# Substitutions in a minibinder against Meloidogyne adenine phosphoribosyltransferase

This site on Meloidogyne adenine phosphoribosyltransferase combines hydrophobic strands with loops bearing acidic side chains, tyrosines and exposed backbone. A binder must cover the nonpolar surface while compensating the polar groups it cuts off from water.

Target sequence: MNENDLKQQIDSLIRSYPDFPSKGVLFRDVLPLFSNPTLVRSLCCYIANRYKNKIDLVAGLEARGFLFGPIIALELGIPFVPVRKSGKLPGPVISASYQKEYGKDVFEVQQDALSAGQRVLIVDDLLGMLRGETLMSLIFVTEGI

Starting design, a helical minibinder of 75 residues: EEDEEEEEEEKESYQAIMKVKAIILIALAAGKVDQEELNKYLNEFVKKLEALDSEEEREEVVLEFAEFLTDKAKQ

Here is the predicted structure of the unmutated complex.
């Protein structure tokens, strides 16, 4: 299945909810996609093949990255690492110390989940793909040291 | 605190800012930036994101930031 066929099928399943969660927002709901497991598999295999031999692990942002990230990682046979808002992960974590002016939400990742030099695919949602971009809101690969 | 968190999540730039925070967290964990660099880059890109009025423009800036850190790591 090629990228254009994927976009067309995904777009037909995504729902739009005007004024959610507040007025003036058009919410794009990707959850109906998961009623079509063949399509979800095709999408995640497409993304996995794009990054084959280019990445060492997948980091998924809560919450939508938890839906797609593990599937992509399993297809590639590489680890999946959840990235969560502070206070949600057990054990020692790595967190970025932000000034309060940059917002209150701080992401954390478990201290032993990443190593220097790893090439990381960060996965969030599908909005980039819907707008015709090749990479969803998948951020990209960090280079090793 | 809860009301402030809810307002923050409804801001147009919130999702893009969260993506920038995630990128720089991974860069920090991978040894690409230190805490001082983190604050510098976060401040620069958050201001840029808050000045934009379209989701497409914000997504482009998030990708620009990711490419910037990738290029910096190669040096």
């Amino acid at each position: 299945m090629n990228e254009n066929d994927l976009k067309q099928q995904i777009d037909s399943l995504i729902r739009s909810y005007p004024d959610f969660p507040s007025k003036g927002v058009l919410f794009r709901d990707v959850l109906p996609l998961f009623s079509n497991p063949t399509l979800v598999r095709s999408l995640c295999c497409y993304i996995a093949n794009r990054y084959k031999n280019k990445i060492d692990l997948v980091a998924g942002l809560e919450a939508r990255g938890f839906l797609f990230g593990p599937i992509i990682a399993l297809e590639l046979g590489i680890p999946f690492v959840p990235v969560r808002k502070s206070g949600k992960l057990p054990g020692p974590v790595i967190s970025a110390s932000y000034q309060k002016e940059y917002g209150k939400d701080v992401f954390e990742v478990q201290q032993d989940a990443l190593s220097a030099g790893q090439r990381v695919l960060i996965v969030d949602d599908l909005l980039g793909m819907l707008r015709g971009e090749t990479l969803m809101s998948l951020i990209f690969v960090t280079e090793g040291i | 605190e809860e009301d402030e968190e809810e307002e923050e999540e409804e801001k147009e730039s919130y999702q893009a800012i969260m993506k920038v925070k995630a990128i720089i967290l991974i860069a920090l964990a991978a040894g690409k930036v230190d805490q001082e660099e983190l604050n510098k880059y976060l401040n620069e890109f958050v201001k840029k994101l808050e000045a934009l009025d379209s989701e497409e423009e914000r997504e482009e800036v998030v990708l620009e930031f990711a490419e910037f850190l990738t290029d910096k790591a190669k040096q």

All structures and outcomes here are computed from models of the interface rather than measured. Each trial modifies the best design so far, the incumbent, and substitutions carry forward only where stated. Substituted residues always belong to the binder.

## Trial 1: Asn39Asp and Glu56Asp

Asn39 in helix 3 grazes target Ser97, Tyr98 and Gln99, while Glu56 in helix 4 brushes target Arg131. Predicted binding is essentially unchanged. Both aspartates stay at the margin, where there is probably little to gain or lose.

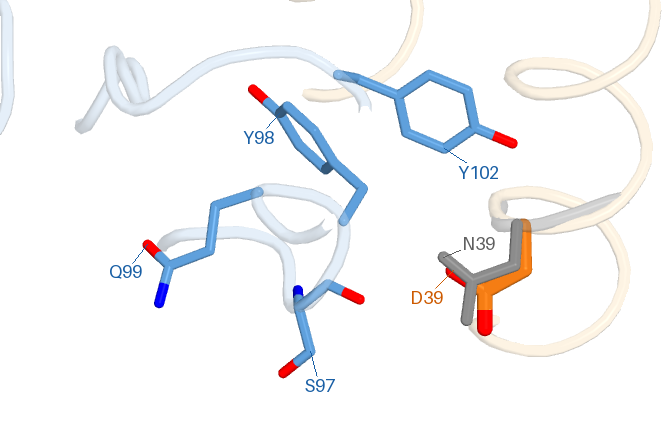
Asn39Asp near target Ser97, Tyr98 and Gln99, with the old side chain gray, the new one orange and target residues blue. Each close-up shows one of several predicted models, with close polar atoms joined by dashes; a bond that most other predictions lack is treated as absent in the text.

## Trial 2: Lys19Glu and Ile23Ser

In helix 2, Lys19 forms a salt bridge with target Asp124, and Ile23 rests against target Phe140. The variant ranks far worse and cannot be placed reliably on the target. Charge repulsion and lost hydrophobic contact are both plausible causes.

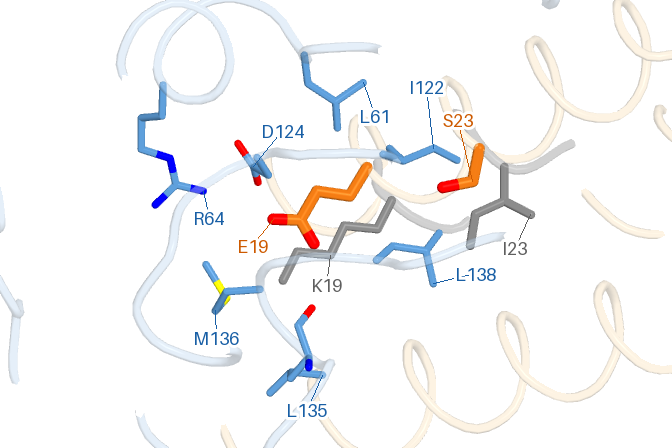
Lys19Glu and Ile23Ser with target Leu61, Ile122 and Asp124.

## Trial 3: Lys19Arg and Val46Ile

Lys19 pairs with target Asp124, whereas Val46 in helix 3 has no steady partner. The modelled interface improves, and both substitutions are kept. Arg19 bridges target Asp124 and Asp125 and touches Leu138, despite lying near the target's positive Arg64. Ile46 reaches target Tyr102. The broad guanidinium group may suit adjacent carboxylates, though the added packing could also contribute.

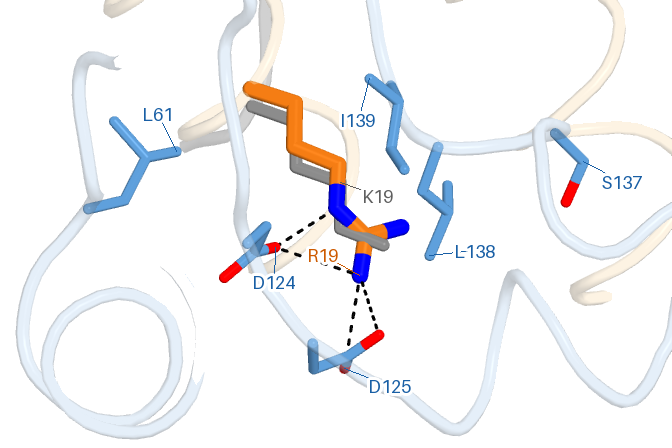
Lys19Arg with target Asp124, Asp125 and Leu138.

## Trial 4: Arg19Gln and Lys21Asn

Arg19 engages the target's aspartate pair. Lys21, also in helix 2, lies against target Tyr98 and hydrogen bonds to the target backbone at Tyr102 and Asp105. Predicted binding is greatly reduced, and no dependable pose emerges. The shorter, neutral amides probably cannot replace these interactions.

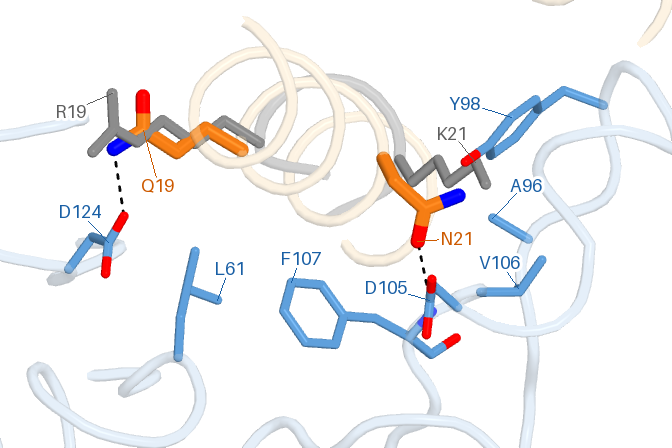
Arg19Gln and Lys21Asn with target Tyr98, Asp105 and Asp124.

## Trial 5: Ala30Gln and Glu50Ile

Ala30 in helix 2 skims the target loop from Ser115 to Gly117, and Glu50 in helix 3 makes no lasting contact. This design ranks better and becomes the incumbent. Gln30 hydrogen bonds to target Thr142 and the backbone of Ser115 and Gln118. Ile50 finds no partner, so the amide's fit to this polar loop is the likelier, though unisolated, cause.

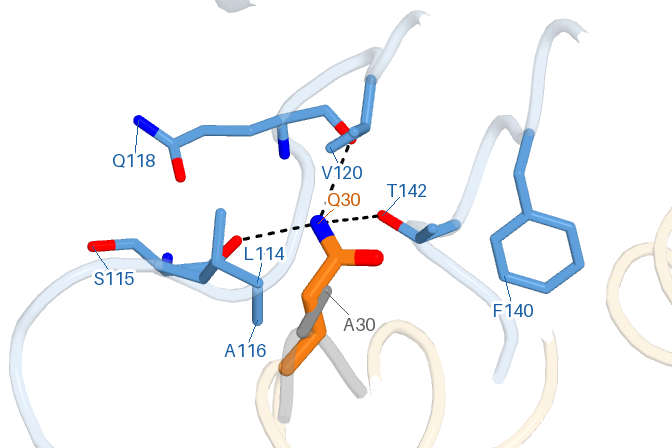
Ala30Gln with target Ser115, Gln118 and Thr142.

## Trial 6: Lys11Tyr and Glu55Gln

Neither Lys11, in a loop, nor Glu55, in helix 4, steadily touches the target. The pair is predicted to be harmful. Tyr11 meets target Pro21 and Val25, and Gln55 meets target Arg131, but binder Gln15 loses a hydrogen bond to target Asp124. These contacts do not clearly explain the decline.

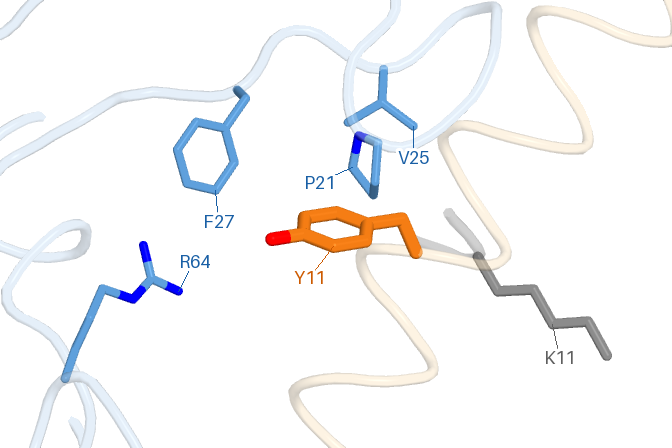
Lys11Tyr near target Pro21 and Val25, with the old binder laid onto the new pose.

## Trial 7: Lys21Tyr and Ile46Leu

Lys21 bonds to the backbone of target Tyr102 and Asp105, and Ile46 leans on that same tyrosine. The modelled interface deteriorates. Tyr21 contacts target Ala96, Tyr98 and Val106 and bonds to the Gln99 backbone instead. Binder Leu46 and Asn43 both lose target Tyr102, suggesting a poorer hold on this loop.

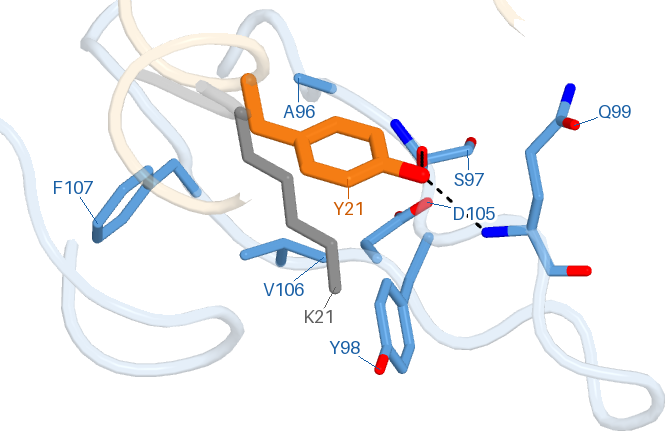
Lys21Tyr with target Ala96, Tyr98, Gln99 and Val106.

## Trial 8: Ile24Tyr, Ala27Gln and Glu55Gln

In helix 2, Ile24 just reaches target Ala96, while Ala27, like Glu55, lacks a steady contact. Together the substitutions are predicted to be harmless, without displacing the incumbent. Tyr24 settles against target Ala96 and Gln99. That gain may be offset as binder Gln30 loses its bond to target Thr142 and binder Glu59 its bridge to target Arg131.

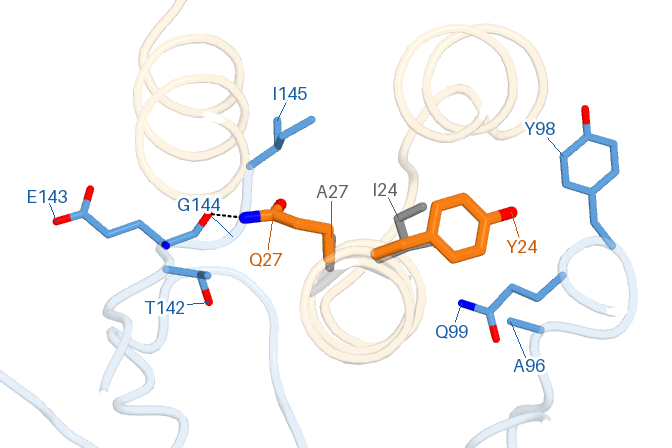
Ile24Tyr and Ala27Gln with target Ala96, Gln99 and Thr142.

## Trial 9: Ala16Phe, Lys21Gln and Ala27Gln

Of these helix 2 residues, only Lys21 steadily engages the target, at Tyr98, Tyr102 and Asp105. The combination is predicted to diminish binding sharply. Gln21 retains target Tyr98 and bonds to the Phe107 backbone, while Phe16 and Gln27 add little contact. Binder Tyr14, Glu59 and Ala73 lose interactions elsewhere, but no single substitution can be blamed.

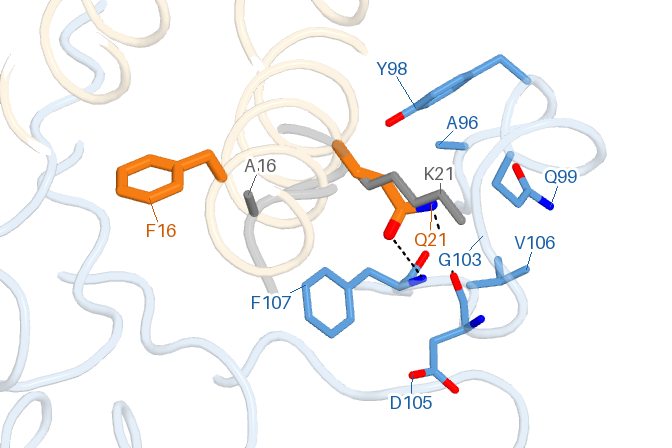
Lys21Gln and Ala16Phe with target Tyr98, Asp105 and Phe107.

## Trial 10: Arg19Tyr, Leu25Ser and Glu56Asp

Arg19 bridges the target aspartates, and Glu56 touches target Arg131. Leu25 in helix 2 sits on target strand residues including Ile94, Phe107 and Val109. The design ranks far worse, with no trustworthy placement. Removing a positive charge and a central hydrophobic side chain together probably undermines docking of the helix.

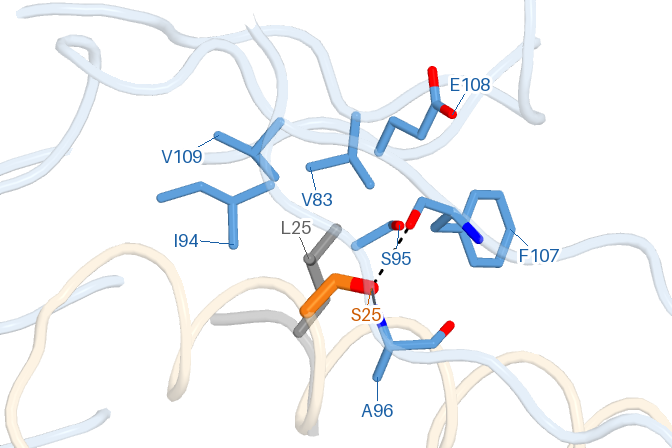
Leu25Ser with target Ile94, Phe107 and Val109.

## Trial 11: Glu5Asp and Glu8Ile

In helix 1, Glu5 has no steady partner, while Glu8 hydrogen bonds to the backbone of target Lys104 and Asp105. Predicted binding is much reduced. Ile8 touches target Gly24 instead, and Asp5 stays unengaged. A hydrocarbon side chain cannot accept hydrogen bonds, which may account for the loss.

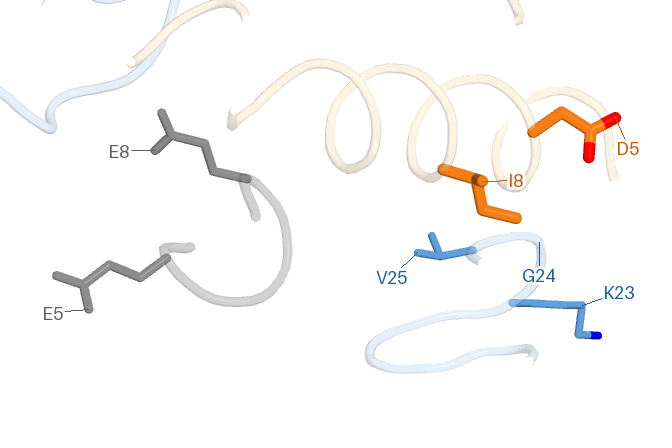
Glu8Ile and Glu5Asp near target Lys23, Gly24 and Val25, with the old binder laid onto the new pose.

## Trial 12: Glu8Gln and Glu56Asp

Glu8 holds the target loop from Gly103 to Asp105, and Glu56 rests on target Arg131. This variant ranks worse. Gln8 keeps no steady contact, and Asp56 only grazes target Glu133. Because glutamine matches glutamate in length, the loop may prefer a carboxylate, although Asp56 could share responsibility.

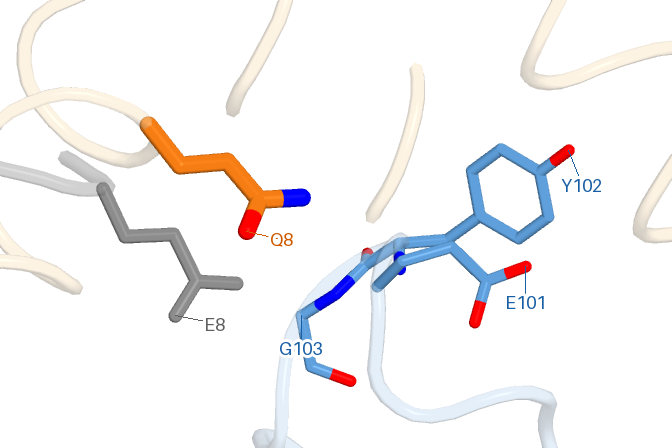
Glu8Gln near target Glu101, Tyr102 and Gly103, with the old binder laid onto the new pose.

## Trial 13: Met18Lys, Lys21Gln and Leu28Ala

Along helix 2, Met18 contacts target Asp105 and Phe107, Lys21 holds the target's Tyr98 loop, and Leu28 touches target Ala96. Predicted binding is improved, and all three substitutions carry forward.

The pose shifts. Lys18 forms a salt bridge with target Asp124, bonds to the Glu62 backbone and lies along Leu61 and Phe107. Gln21 bonds to the backbone of target Asp105 and Phe107, and Ala28 meets target Ile94. Lysine plausibly suits this boundary by combining a nonpolar stem with a charged tip. Gln21 also appears in the much poorer trial 9, so its value may depend on its neighbors.

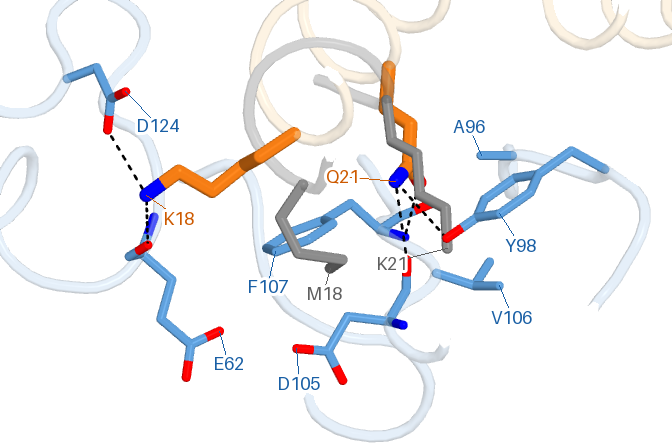
Lys21Gln and Met18Lys with target Glu62, Asp105, Phe107 and Asp124.

## Trial 14: Arg19Glu and Ala22Gln

Arg19 pairs with target Asp124, and Ala22, a helical turn away, touches target Leu61. The modelled interface deteriorates severely. Glu19 loses the salt bridge, while Gln22 lies among target Leu61, Phe107 and Ile122. An acid near acids and an amide in a hydrophobic patch are both likely penalties.

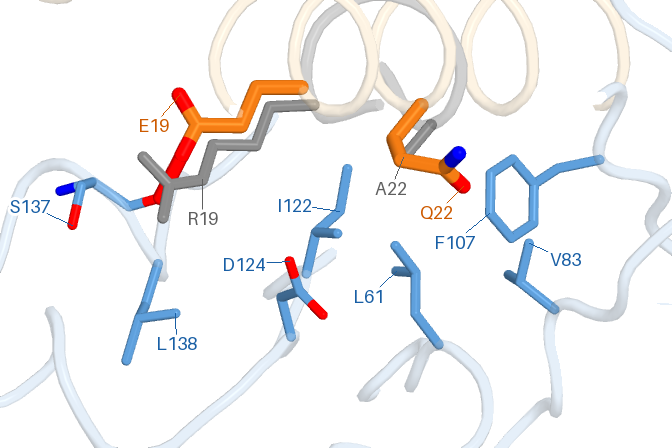
Arg19Glu and Ala22Gln with target Leu61, Phe107, Ile122 and Asp124.

## Trial 15: Glu10Leu, Ile24Tyr and Glu55Gln

Glu10 in helix 1 brushes target Leu26 and Arg28, and Ile24 now lacks a steady partner. Glu55 bridges target Arg131 but lies near target Glu133. The set is predicted to boost binding and joins the incumbent. Leu10 contacts target Val25, Tyr24 covers target Ala96, and Gln55 disengages. Added nonpolar contact may explain the gain. Trial 8, where Tyr24 and Gln55 accompany no net change, hints at Leu10, but the background differs.

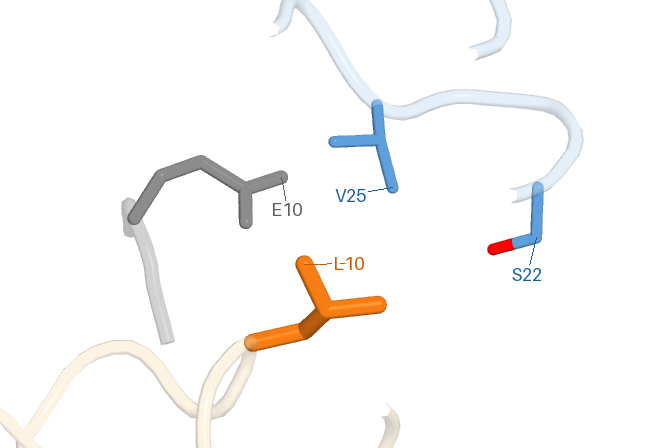
Glu10Leu near target Ser22 and Val25, with the old binder laid onto the new pose.

## Trial 16: Ala27Trp and Ile50Glu

Ala27 has no regular contact, whereas Ile50 now rests on target Tyr102. Predicted binding is reduced. Trp27 reaches target Thr142, but Glu50 leaves the tyrosine, and binder Glu8 loses its bond to the target Lys104 backbone. These losses probably outweigh the new packing.

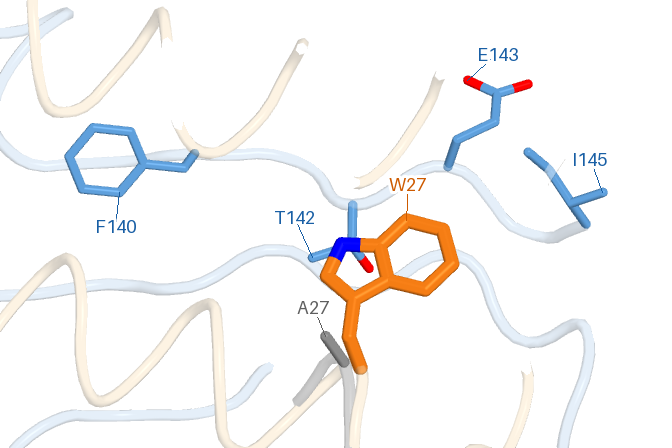
Ala27Trp with target Phe140, Thr142 and Glu143.

## Trial 17: Arg19Tyr, Gln21Glu and Leu42Trp

Arg19 bridges the target aspartates, Gln21 bonds to the target backbone at Asp105 and Phe107, and Leu42 in helix 3 skims target Ala96 and Ser97. The combination is predicted to be very harmful. Tyr19 hydrogen bonds to target Asp124 without forming salt bridges, and Glu21 loses the bond to target Asp105. A more negative helix likely suits this acidic site poorly, despite Trp42 packing against target Ala96, Tyr98 and Gln99.

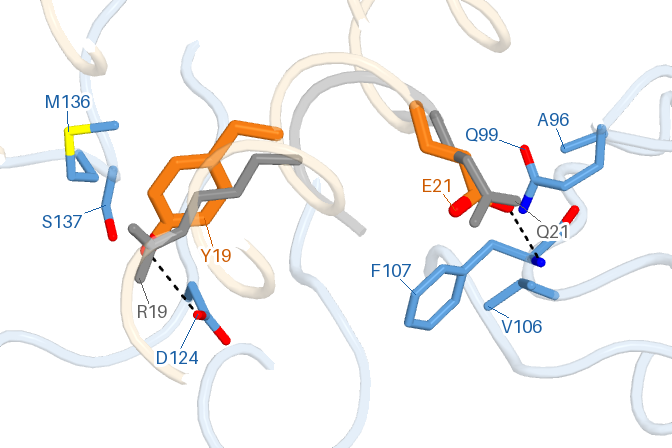
Arg19Tyr and Gln21Glu with target Phe107, Asp124 and Met136.

## Trial 18: Tyr14Asp and Leu25Lys

Tyr14 in helix 2 touches and hydrogen bonds to target Asp105, while Leu25 covers the target strands around Ile94, Phe107 and Val109. The variant ranks far worse. Asp14 makes no steady contact, and Lys25 gives up target Ile94 and Val109 while pairing with target Asp105. The salt bridge apparently cannot repay the lost packing.

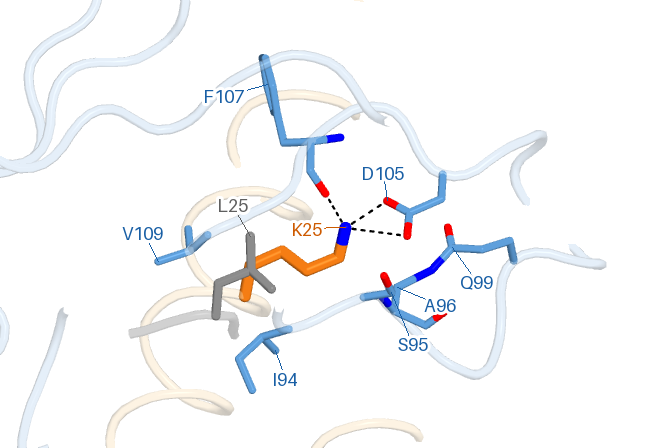
Leu25Lys with target Ile94, Asp105, Phe107 and Val109.

## The final design and what the target favors

The design from trial 15 is the overall best, ranking far better than the start with a confidently predicted interface. It carries Glu10Leu, Met18Lys, Lys19Arg, Lys21Gln, Ile24Tyr, Leu28Ala, Ala30Gln, Val46Ile, Glu50Ile and Glu55Gln.

Final sequence: EEDEEEEEELKESYQAIKRVQAIYLIAAAQGKVDQEELNKYLNEFIKKLIALDSQEEREEVVLEFAEFLTDKAKQ

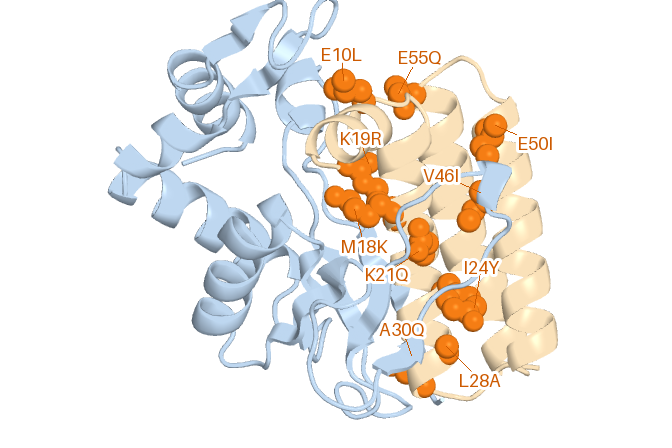
The final complex, with the target pale blue, the binder pale orange and side chains that differ from the start as orange spheres.

The predictions favor an interface centered on binder helix 2. Its positive Lys18 and Arg19 face the target's Asp124 and Asp125 patch, while small Ala22 and hydrophobic Ile23, Leu25 and Ile26 cover the strands. Binder Glu8, Gln21 and Gln30 hydrogen bond to exposed target backbone, and binder Tyr14 engages target Asp105. At the edges, nonpolar side chains appear useful at binder position 10, against target Val25, and at positions 46 and 50, against target Tyr102.

Since the substitutions come in groups, individual preferences remain inferences. The models disfavor designs that remove the positive charge at binder position 19 or the carboxylate at 8, put polar groups at 22 or 25, or introduce acids at 14 or 21.